Interviewer: The target is holo-[acyl-carrier-protein] synthase from Blochmanniella pennsylvanica: MIHGIGIDIVDIRKIKKIITHSGDKLATRILSKSEWKIYKNKKHPVHFLAKRFAAKEAVSKAFGTGINQGVTFNQIEIFNDKLGKPMLHLFSCTALLANKLSLKKMHITLSDTNSYACAFVILER

The starting binder is a nanobody: QLQLQESGPGLVKPSETLSLTCTVSGGSVFSSTSWLGWIRQPPGKGLEWIGHILDDLTTEYNPSLENRVTISVDTSKNQFSLKLSSVTAADTAVYYCARQVIDPETNEWKFYRGQGTLVTVSS

Co-folded model of the target and the binder:
């Protein structure tokens, strides 16, 4: 049973401007510890951050009603399985919310061009 | 079936260290794509995340508690533990241990929580 669906599209040029003007402030707010390690070692971090921002916005939209104070993007982690398939890992308040909603499976896919990153999320009960 | 059980003293004096153990049965304490953690519910309040530990032993703690909290794992006993130092009456709560697992083959998200144990800090 589908609990919710979310999509988000991010202009990579806007992310580049944010990094140019504010350094890593956005990244420290939205990335998990594991994602921060990847971001810090990237030769081209703008593309990575844009994809993560789109992904976490899409997850938030898929949760829909029931998101409350205390859920932050650094509690949502995108990682890849051995075949490169993107997957979701939830921590702290976000994990508690997922459990309250009886979520069973979380699906994510990402796509990008030179200018845009997009993420699509389905949450199943 | 995997189960979690909290154990430890129900009464702790102010300024002392609260110490709880969670025993995991029906499965291993660690698998890949999992975390172990502690949450609490103070009387009349919502659930509060305390912290978690990953299978690579990386920890993350609630910033409001991080100076007083240690989470550790004893794989030989299939247990993990919480230590919260310098407790006050504000630390009175029901404490729950928790485990989250993602099955990498089926993409199933599973969350396990113990029944909870009341810890009272009495002056």
């Amino acid at each position: 049973m589908i609990h919710g669906i979310g999509i988000d599209i991010v202009d990579i040029r806007k992310i580049k401007k944010i990094i140019t003007h504010s350094g890593d402030k956005l990244a420290t707010r939205i990335l998990s510890k594991s994602e921060w390690k990847i971001y810090k070692n990237k030769k081209h971090p703008v593309h990575f951050l844009a994809k993560r921002f789109a992904a976490k916005e899409a997850v938030s939209k898929a949760f829909g009603t029931g998101i409350n104070q205390g859920v932050t993007f650094n509690q949502i982690e995108i990682f890849n399985d051995k075949l490169g398939k993107p997957m979701l890992h939830l921590f702290s308040c976000t994990a508690l919310l997922a459990n309250k909603l009886s979520l069973k499976k979380m699906h994510i896919t990402l796509s990008d061009t030179n200018s845009y990153a997009c993420a699509f999320v389905i949450l199943e009960r | 079936q995997l189960q979690l059980q909290e154990s430890g003293p129900g009464l702790v004096k102010p300024s002392e260290t609260l110490s709880l153990t969670c025993t995991v049965s029906g499965g291993s304490v660690f698998s890949s794509t999992s975390w172990l953690g502690w949450i609490r519910q103070p009387p009349g309040k919502g659930l509060e995340w305390i912290g978690h530990i990953l299978d690579d032993l990386t920890t993350e703690y609630n910033p409001s508690l991080e100076n007083r909290v240690t989470i550790s794992v004893d794989t030989s006993k299939n247990q993990f533990s919480l230590k919260l130092s310098s407790v006050t009456a504000a630390d009175t709560a029901v404490y729950y241990c928790a485990r989250q697992v993602i099955d990498p083959e089926t993409n199933e998200w599973k969350f396990y929580r113990g029944q909870g144990t009341l810890v009272t800090v009495s002056s």

Where does it sit?

Designer: On target strands carrying Glu77, Phe79, Met87, His89 and Lys104 to His107, a loop with Phe91, and helices bearing Lys33, Ala95 and Leu96. Numbering is sequential along each chain, with no antibody scheme. All structures and effects here are computed predictions, not measurements.

Interviewer: The first trial combines T106Q, N107I, E108D and W109V in CDR3. What happens?

Designer: Predicted binding is far weaker, so the start remains the incumbent, our running best. Binder Trp109 originally lies against target Ala95, Ala98, Asn99 and Met106. Valine probably covers less, but the variant cannot be placed reliably, and no substitution is isolated.

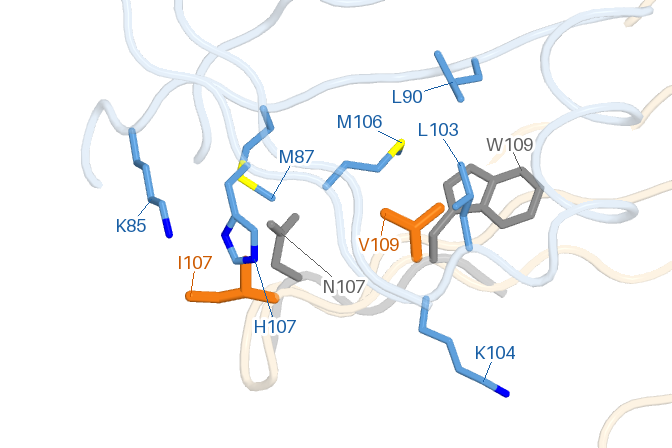
W109V and N107I, with old side chains gray, new ones orange, and target residues including Met87 and Met106 blue. Throughout, dashed lines are the polar contacts of just the one model drawn; the discussion ignores those that don't recur across predictions.

Interviewer: What about T33K in CDR1?

Designer: It is expected to help, and becomes the incumbent. Threonine touches target Phe79. The longer, positive lysine keeps that contact, reaches His89 and forms a salt bridge with Glu77, plausibly outweighing a lost framework contact with target Leu96.

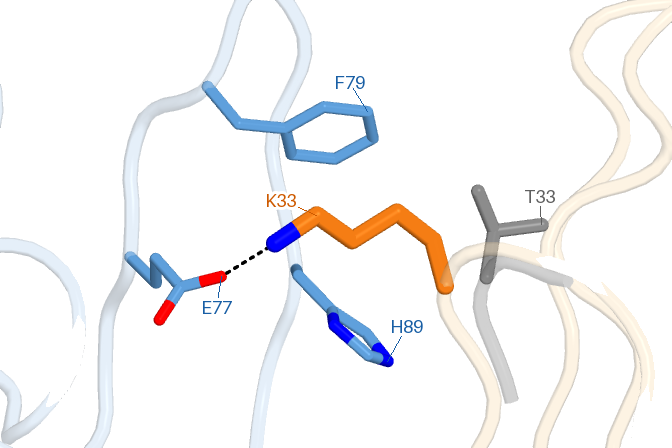
T33K beside target Glu77, Phe79 and His89.

Interviewer: And W109F?

Designer: Predicted binding is about the same, so tryptophan stays. Phenylalanine preserves the packing and the backbone hydrogen bond to target Lys104, suggesting that a smaller aromatic ring suffices.

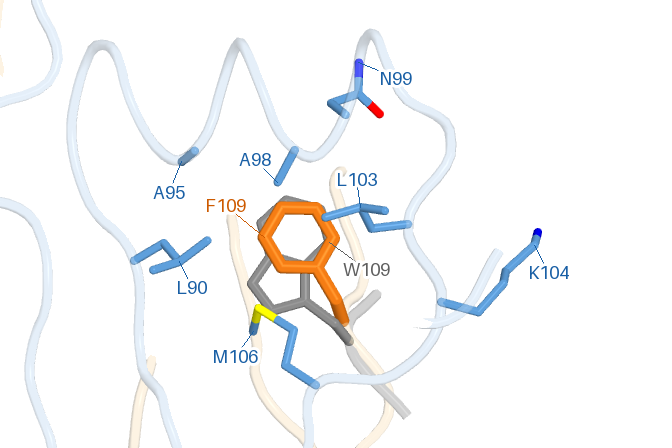
W109F beside target Ala95, Ala98, Asn99 and Met106.

Interviewer: How does H52M in CDR2 fare?

Designer: It is expected to make little difference, and is not kept. Both side chains rest against target Phe91, so that contact apparently needs no histidine ring.

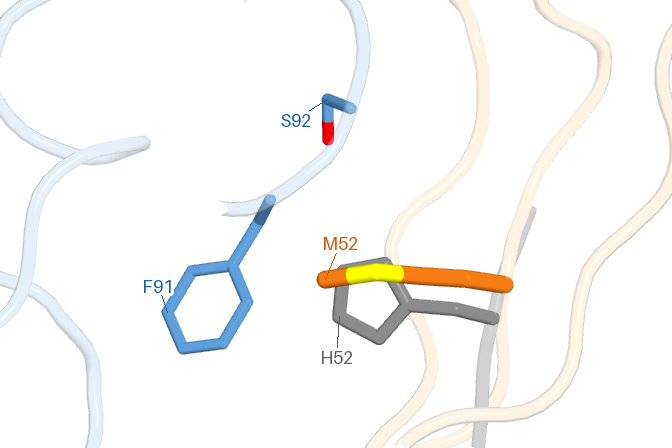
H52M beside target Phe91 and Ser92.

Interviewer: What of W35L, T58N, E60R and T106S together?

Designer: They are expected to hurt greatly, and are dropped. In the incumbent, CDR1's Trp35 touches target His89, Phe91 and Ala95 and hydrogen-bonds to the Leu90 backbone. Leucine's side chain cannot make that bond, and binder Arg60 might repel target Lys33. Without a reliable placement of the variant, both explanations are tentative.

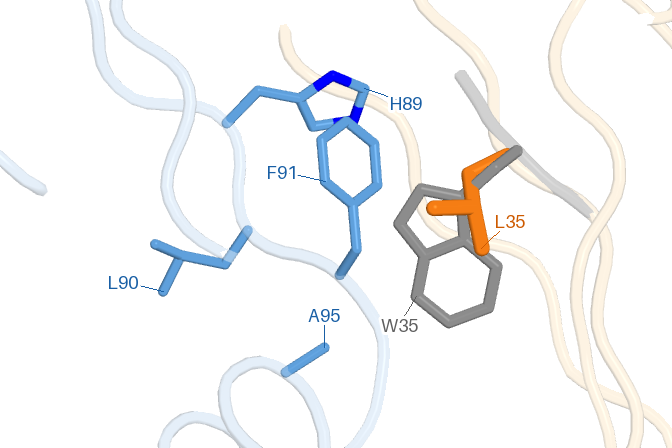
W35L laid onto the earlier design's pose, with target His89, Leu90, Phe91 and Ala95.

Interviewer: What does N107F do?

Designer: Predicted binding is weaker, so asparagine stays. Either CDR3 residue packs against target Met87, and the contacts don't explain the loss.

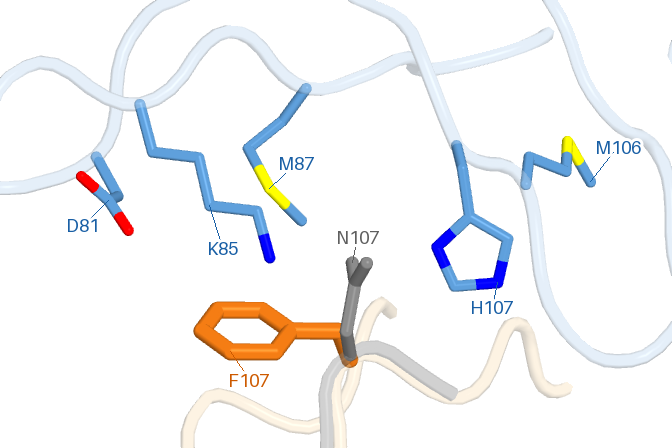
N107F beside target Asp81, Met87 and His107.

Interviewer: And P104T, in the same loop?

Designer: Predicted binding is stronger, and it is carried forward. Proline has no consistent partner, whereas threonine meets target Phe79 and Met87. Binder Asn107 also gains a hydrogen bond to target His107, and binder Glu108 packs against target Lys105. Removing proline's constraint may let the loop settle closer.

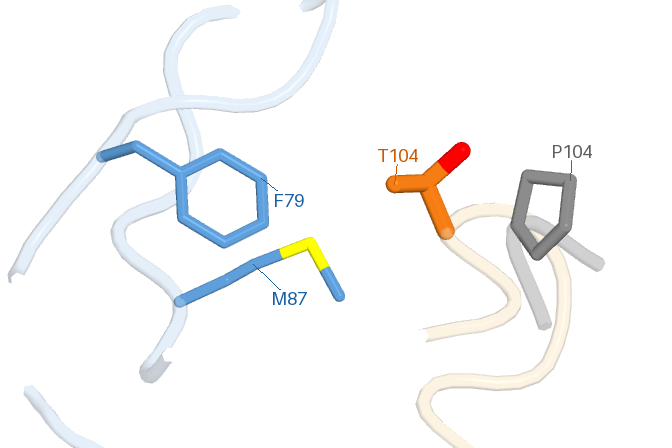
P104T beside target Phe79 and Met87.

Interviewer: How about K33Y, W35F, I102T and T106Q?

Designer: The set is expected to hurt badly, so the incumbent stands. Binder Tyr33 loses the salt bridge to target Glu77, while Phe35 gives up target Ala95 and the Leu90 hydrogen bond. New hydrogen bonds from binder Thr102 apparently cannot compensate, though the blame can't be divided.

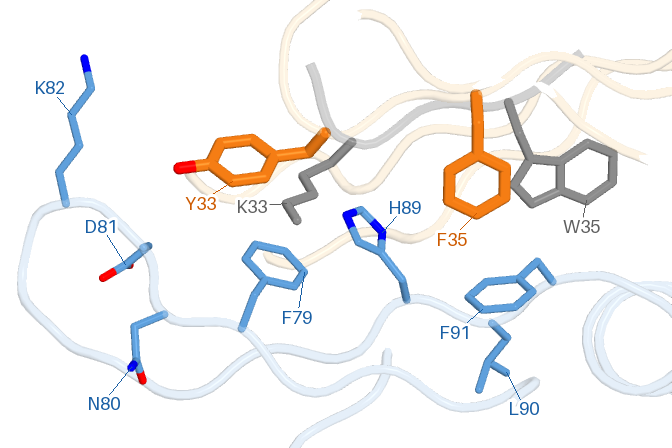
W35F and K33Y beside target Phe79, His89, Leu90 and Phe91.

Interviewer: And D56E, I102L, W109M and F111G?

Designer: Predicted binding is much weaker, and none is kept. Binder position 56 loses its salt bridge to target Lys37, and 111 its contact with target Asn99. Leucine at 102 trades target His89 for Phe79, and methionine at 109 leaves target Ala95 and Ala98. Losing hold of that helix may contribute.

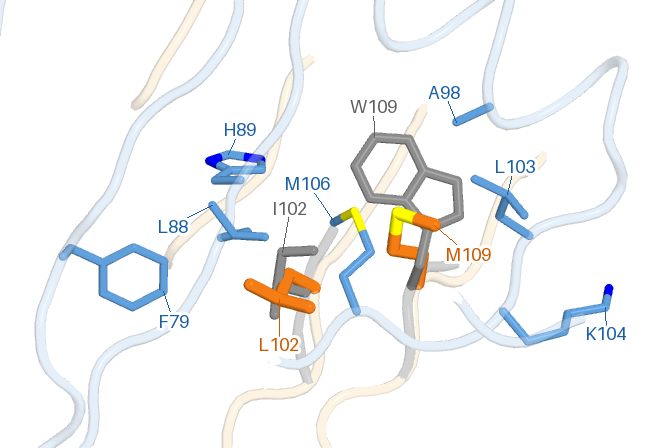
W109M and I102L beside target Phe79, His89, Lys104 and Met106.

Interviewer: What happens with Q100G in CDR3?

Designer: It is expected to help, and joins the incumbent. Glutamine's hydrogen bond to target His89 disappears, but binder Lys33 gains a backbone hydrogen bond to that histidine. Framework Trp49 bonds to target Ser92, and binder Ile102 reaches target Met87. Removing the side chain may give its neighbours room to fit.

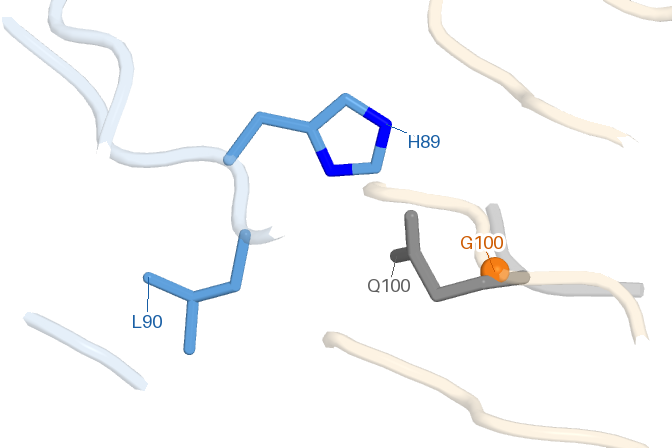
Q100G beside target His89 and Leu90.

Interviewer: What about L54E, L57G, T58I and V101S?

Designer: Together they make predicted binding stronger, and all are carried forward. In CDR2, Ile58 touches target Ser34 as well as Lys33, and Glu60 gains a salt bridge to that lysine. These gains may offset binder Glu54 approaching the like-charged target Glu77, and binder Asp56 losing its salt bridge. Binder positions 57 and 101 still have little or no contact. No single substitution can take the credit.

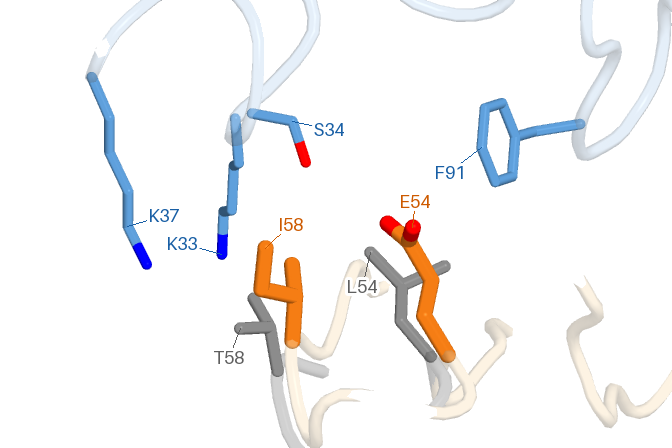
T58I and L54E beside target Lys33, Ser34, Lys37 and Phe91.

Interviewer: What does reversing a charge with E54R do?

Designer: It is expected to hurt, so glutamate stays. Arginine keeps target Phe91, pairs with Glu77 and hydrogen-bonds to Ser34. However, binder Glu60 loses its salt bridge, and binder Ile58 and Trp109 lose some packing. The local gain seems to cost more elsewhere.

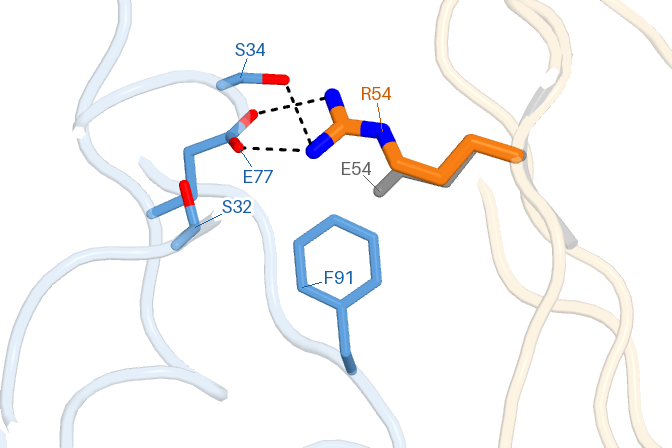
E54R beside target Ser34, Glu77 and Phe91.

Interviewer: And I102T alone?

Designer: Predicted binding is essentially unchanged, and isoleucine remains. Threonine keeps target Phe79 and His89, adding hydrogen bonds to His89 and the Leu88 backbone. Those may only repay the cost of taking its hydroxyl out of water.

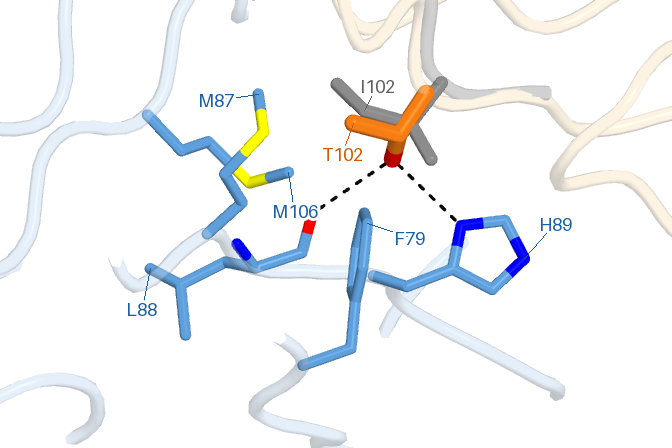
I102T beside target Phe79, Leu88 and His89.

Interviewer: How does G100T fare?

Designer: Predicted binding is far weaker, so glycine stays. Threonine restores a hydrogen bond to target His89, which glycine only grazes. But binder Trp35 loses target Ala95 and its Leu90 bond, and binder Trp49 loses its bond to target Ser92. A side chain here probably displaces those tryptophans.

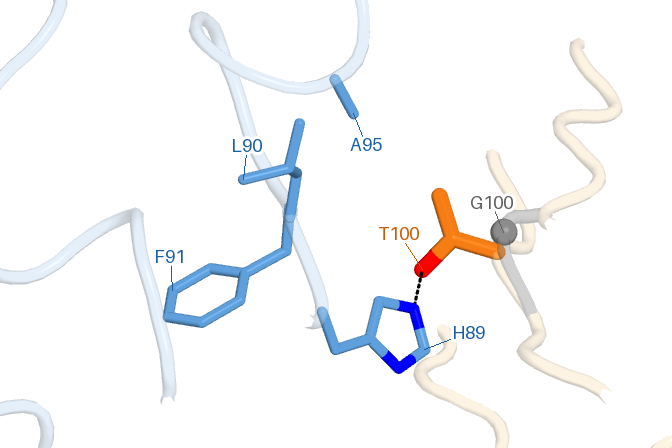
G100T beside target His89, Leu90, Phe91 and Ala95.

Interviewer: What of K33R, W35R, G100P and W109V?

Designer: They are expected to hurt severely, leaving the incumbent in place. Arginine at 33 preserves the salt bridge, but at 35 it keeps only target Phe91. Proline touches target Ala95, while valine loses target His89, Leu90 and Ala95. Removing both tryptophans is a plausible cause, though not an isolated one.

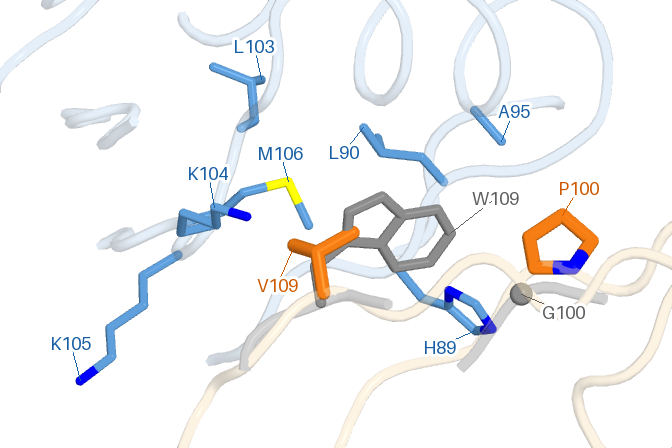
W109V and G100P beside target His89, Ala95, Lys104 and Met106.

Interviewer: And K33R, G100Y, I102L and E105D?

Designer: Predicted binding is much weaker, and the set is discarded. Tyrosine presses against target His89 and Leu90, while binder positions 33 and 102 lose that histidine, and 109 and 111 lose target Ala95. The shorter aspartate loses a salt bridge to target Lys82. Crowding at 100 would fit, but any of the substitutions may contribute.

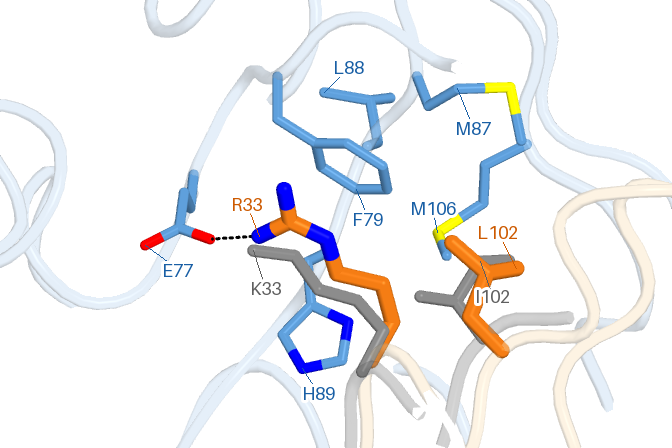
I102L and K33R beside target Glu77, Phe79 and His89.

Interviewer: What does E60N do?

Designer: No real change is expected, and glutamate is retained. Asparagine still touches target Lys33 without the salt bridge, suggesting that this charge pair adds little.

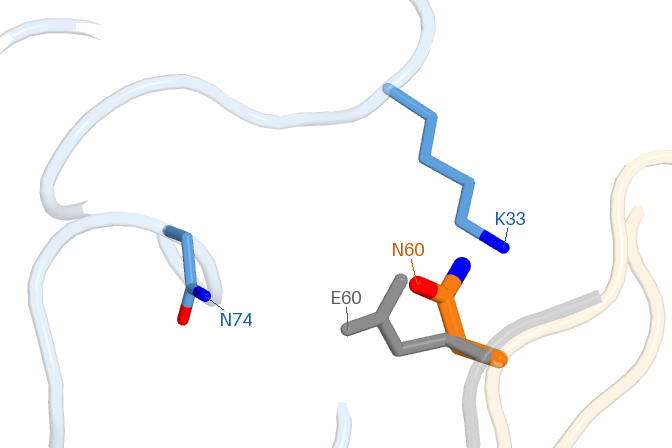
E60N beside target Lys33 and Asn74.

Interviewer: Which design is best overall?

Designer: The one carrying T33K, L54E, L57G, T58I, Q100G, V101S and P104T, whose predicted binding is far stronger than the start's, with a confidently modelled interface: QLQLQESGPGLVKPSETLSLTCTVSGGSVFSSKSWLGWIRQPPGKGLEWIGHIEDDGITEYNPSLENRVTISVDTSKNQFSLKLSSVTAADTAVYYCARGSIDTETNEWKFYRGQGTLVTVSS

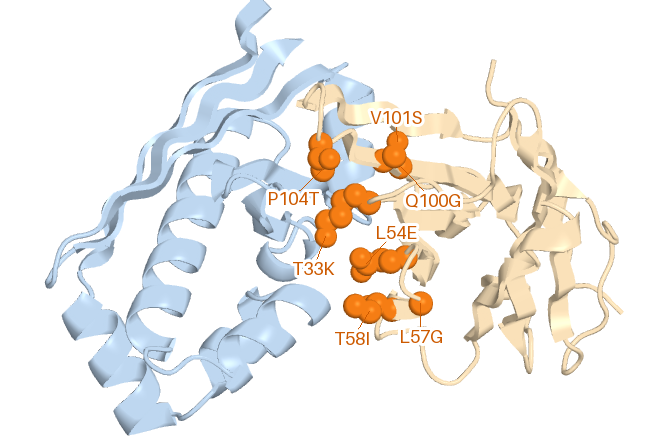
The final complex, with the target pale blue, the binder pale orange, and side chains that differ from the start as orange spheres.

Interviewer: What does this target want from a binder?

Designer: The predictions favor aromatic cover around target His89, Phe91 and Ala95. That means tryptophan at binder position 35, bonding to the target's Leu90 backbone, and tryptophan or phenylalanine at 109, although the losses on removing those rings all come from combined substitutions.

They also favor lysine at binder position 33 to reach target Glu77, threonine at 104 against target Phe79 and Met87, and glycine at 100, apparently to leave room. Binder Glu54 and Ile58 come from a favorable group, while positions 52, 60 and 102 tolerate methionine, asparagine and threonine respectively.

They disfavor added bulk at binder position 100, phenylalanine at 107 and arginine at 54. Above all, they argue against adding a hydrogen bond or salt bridge at the expense of the surrounding fit.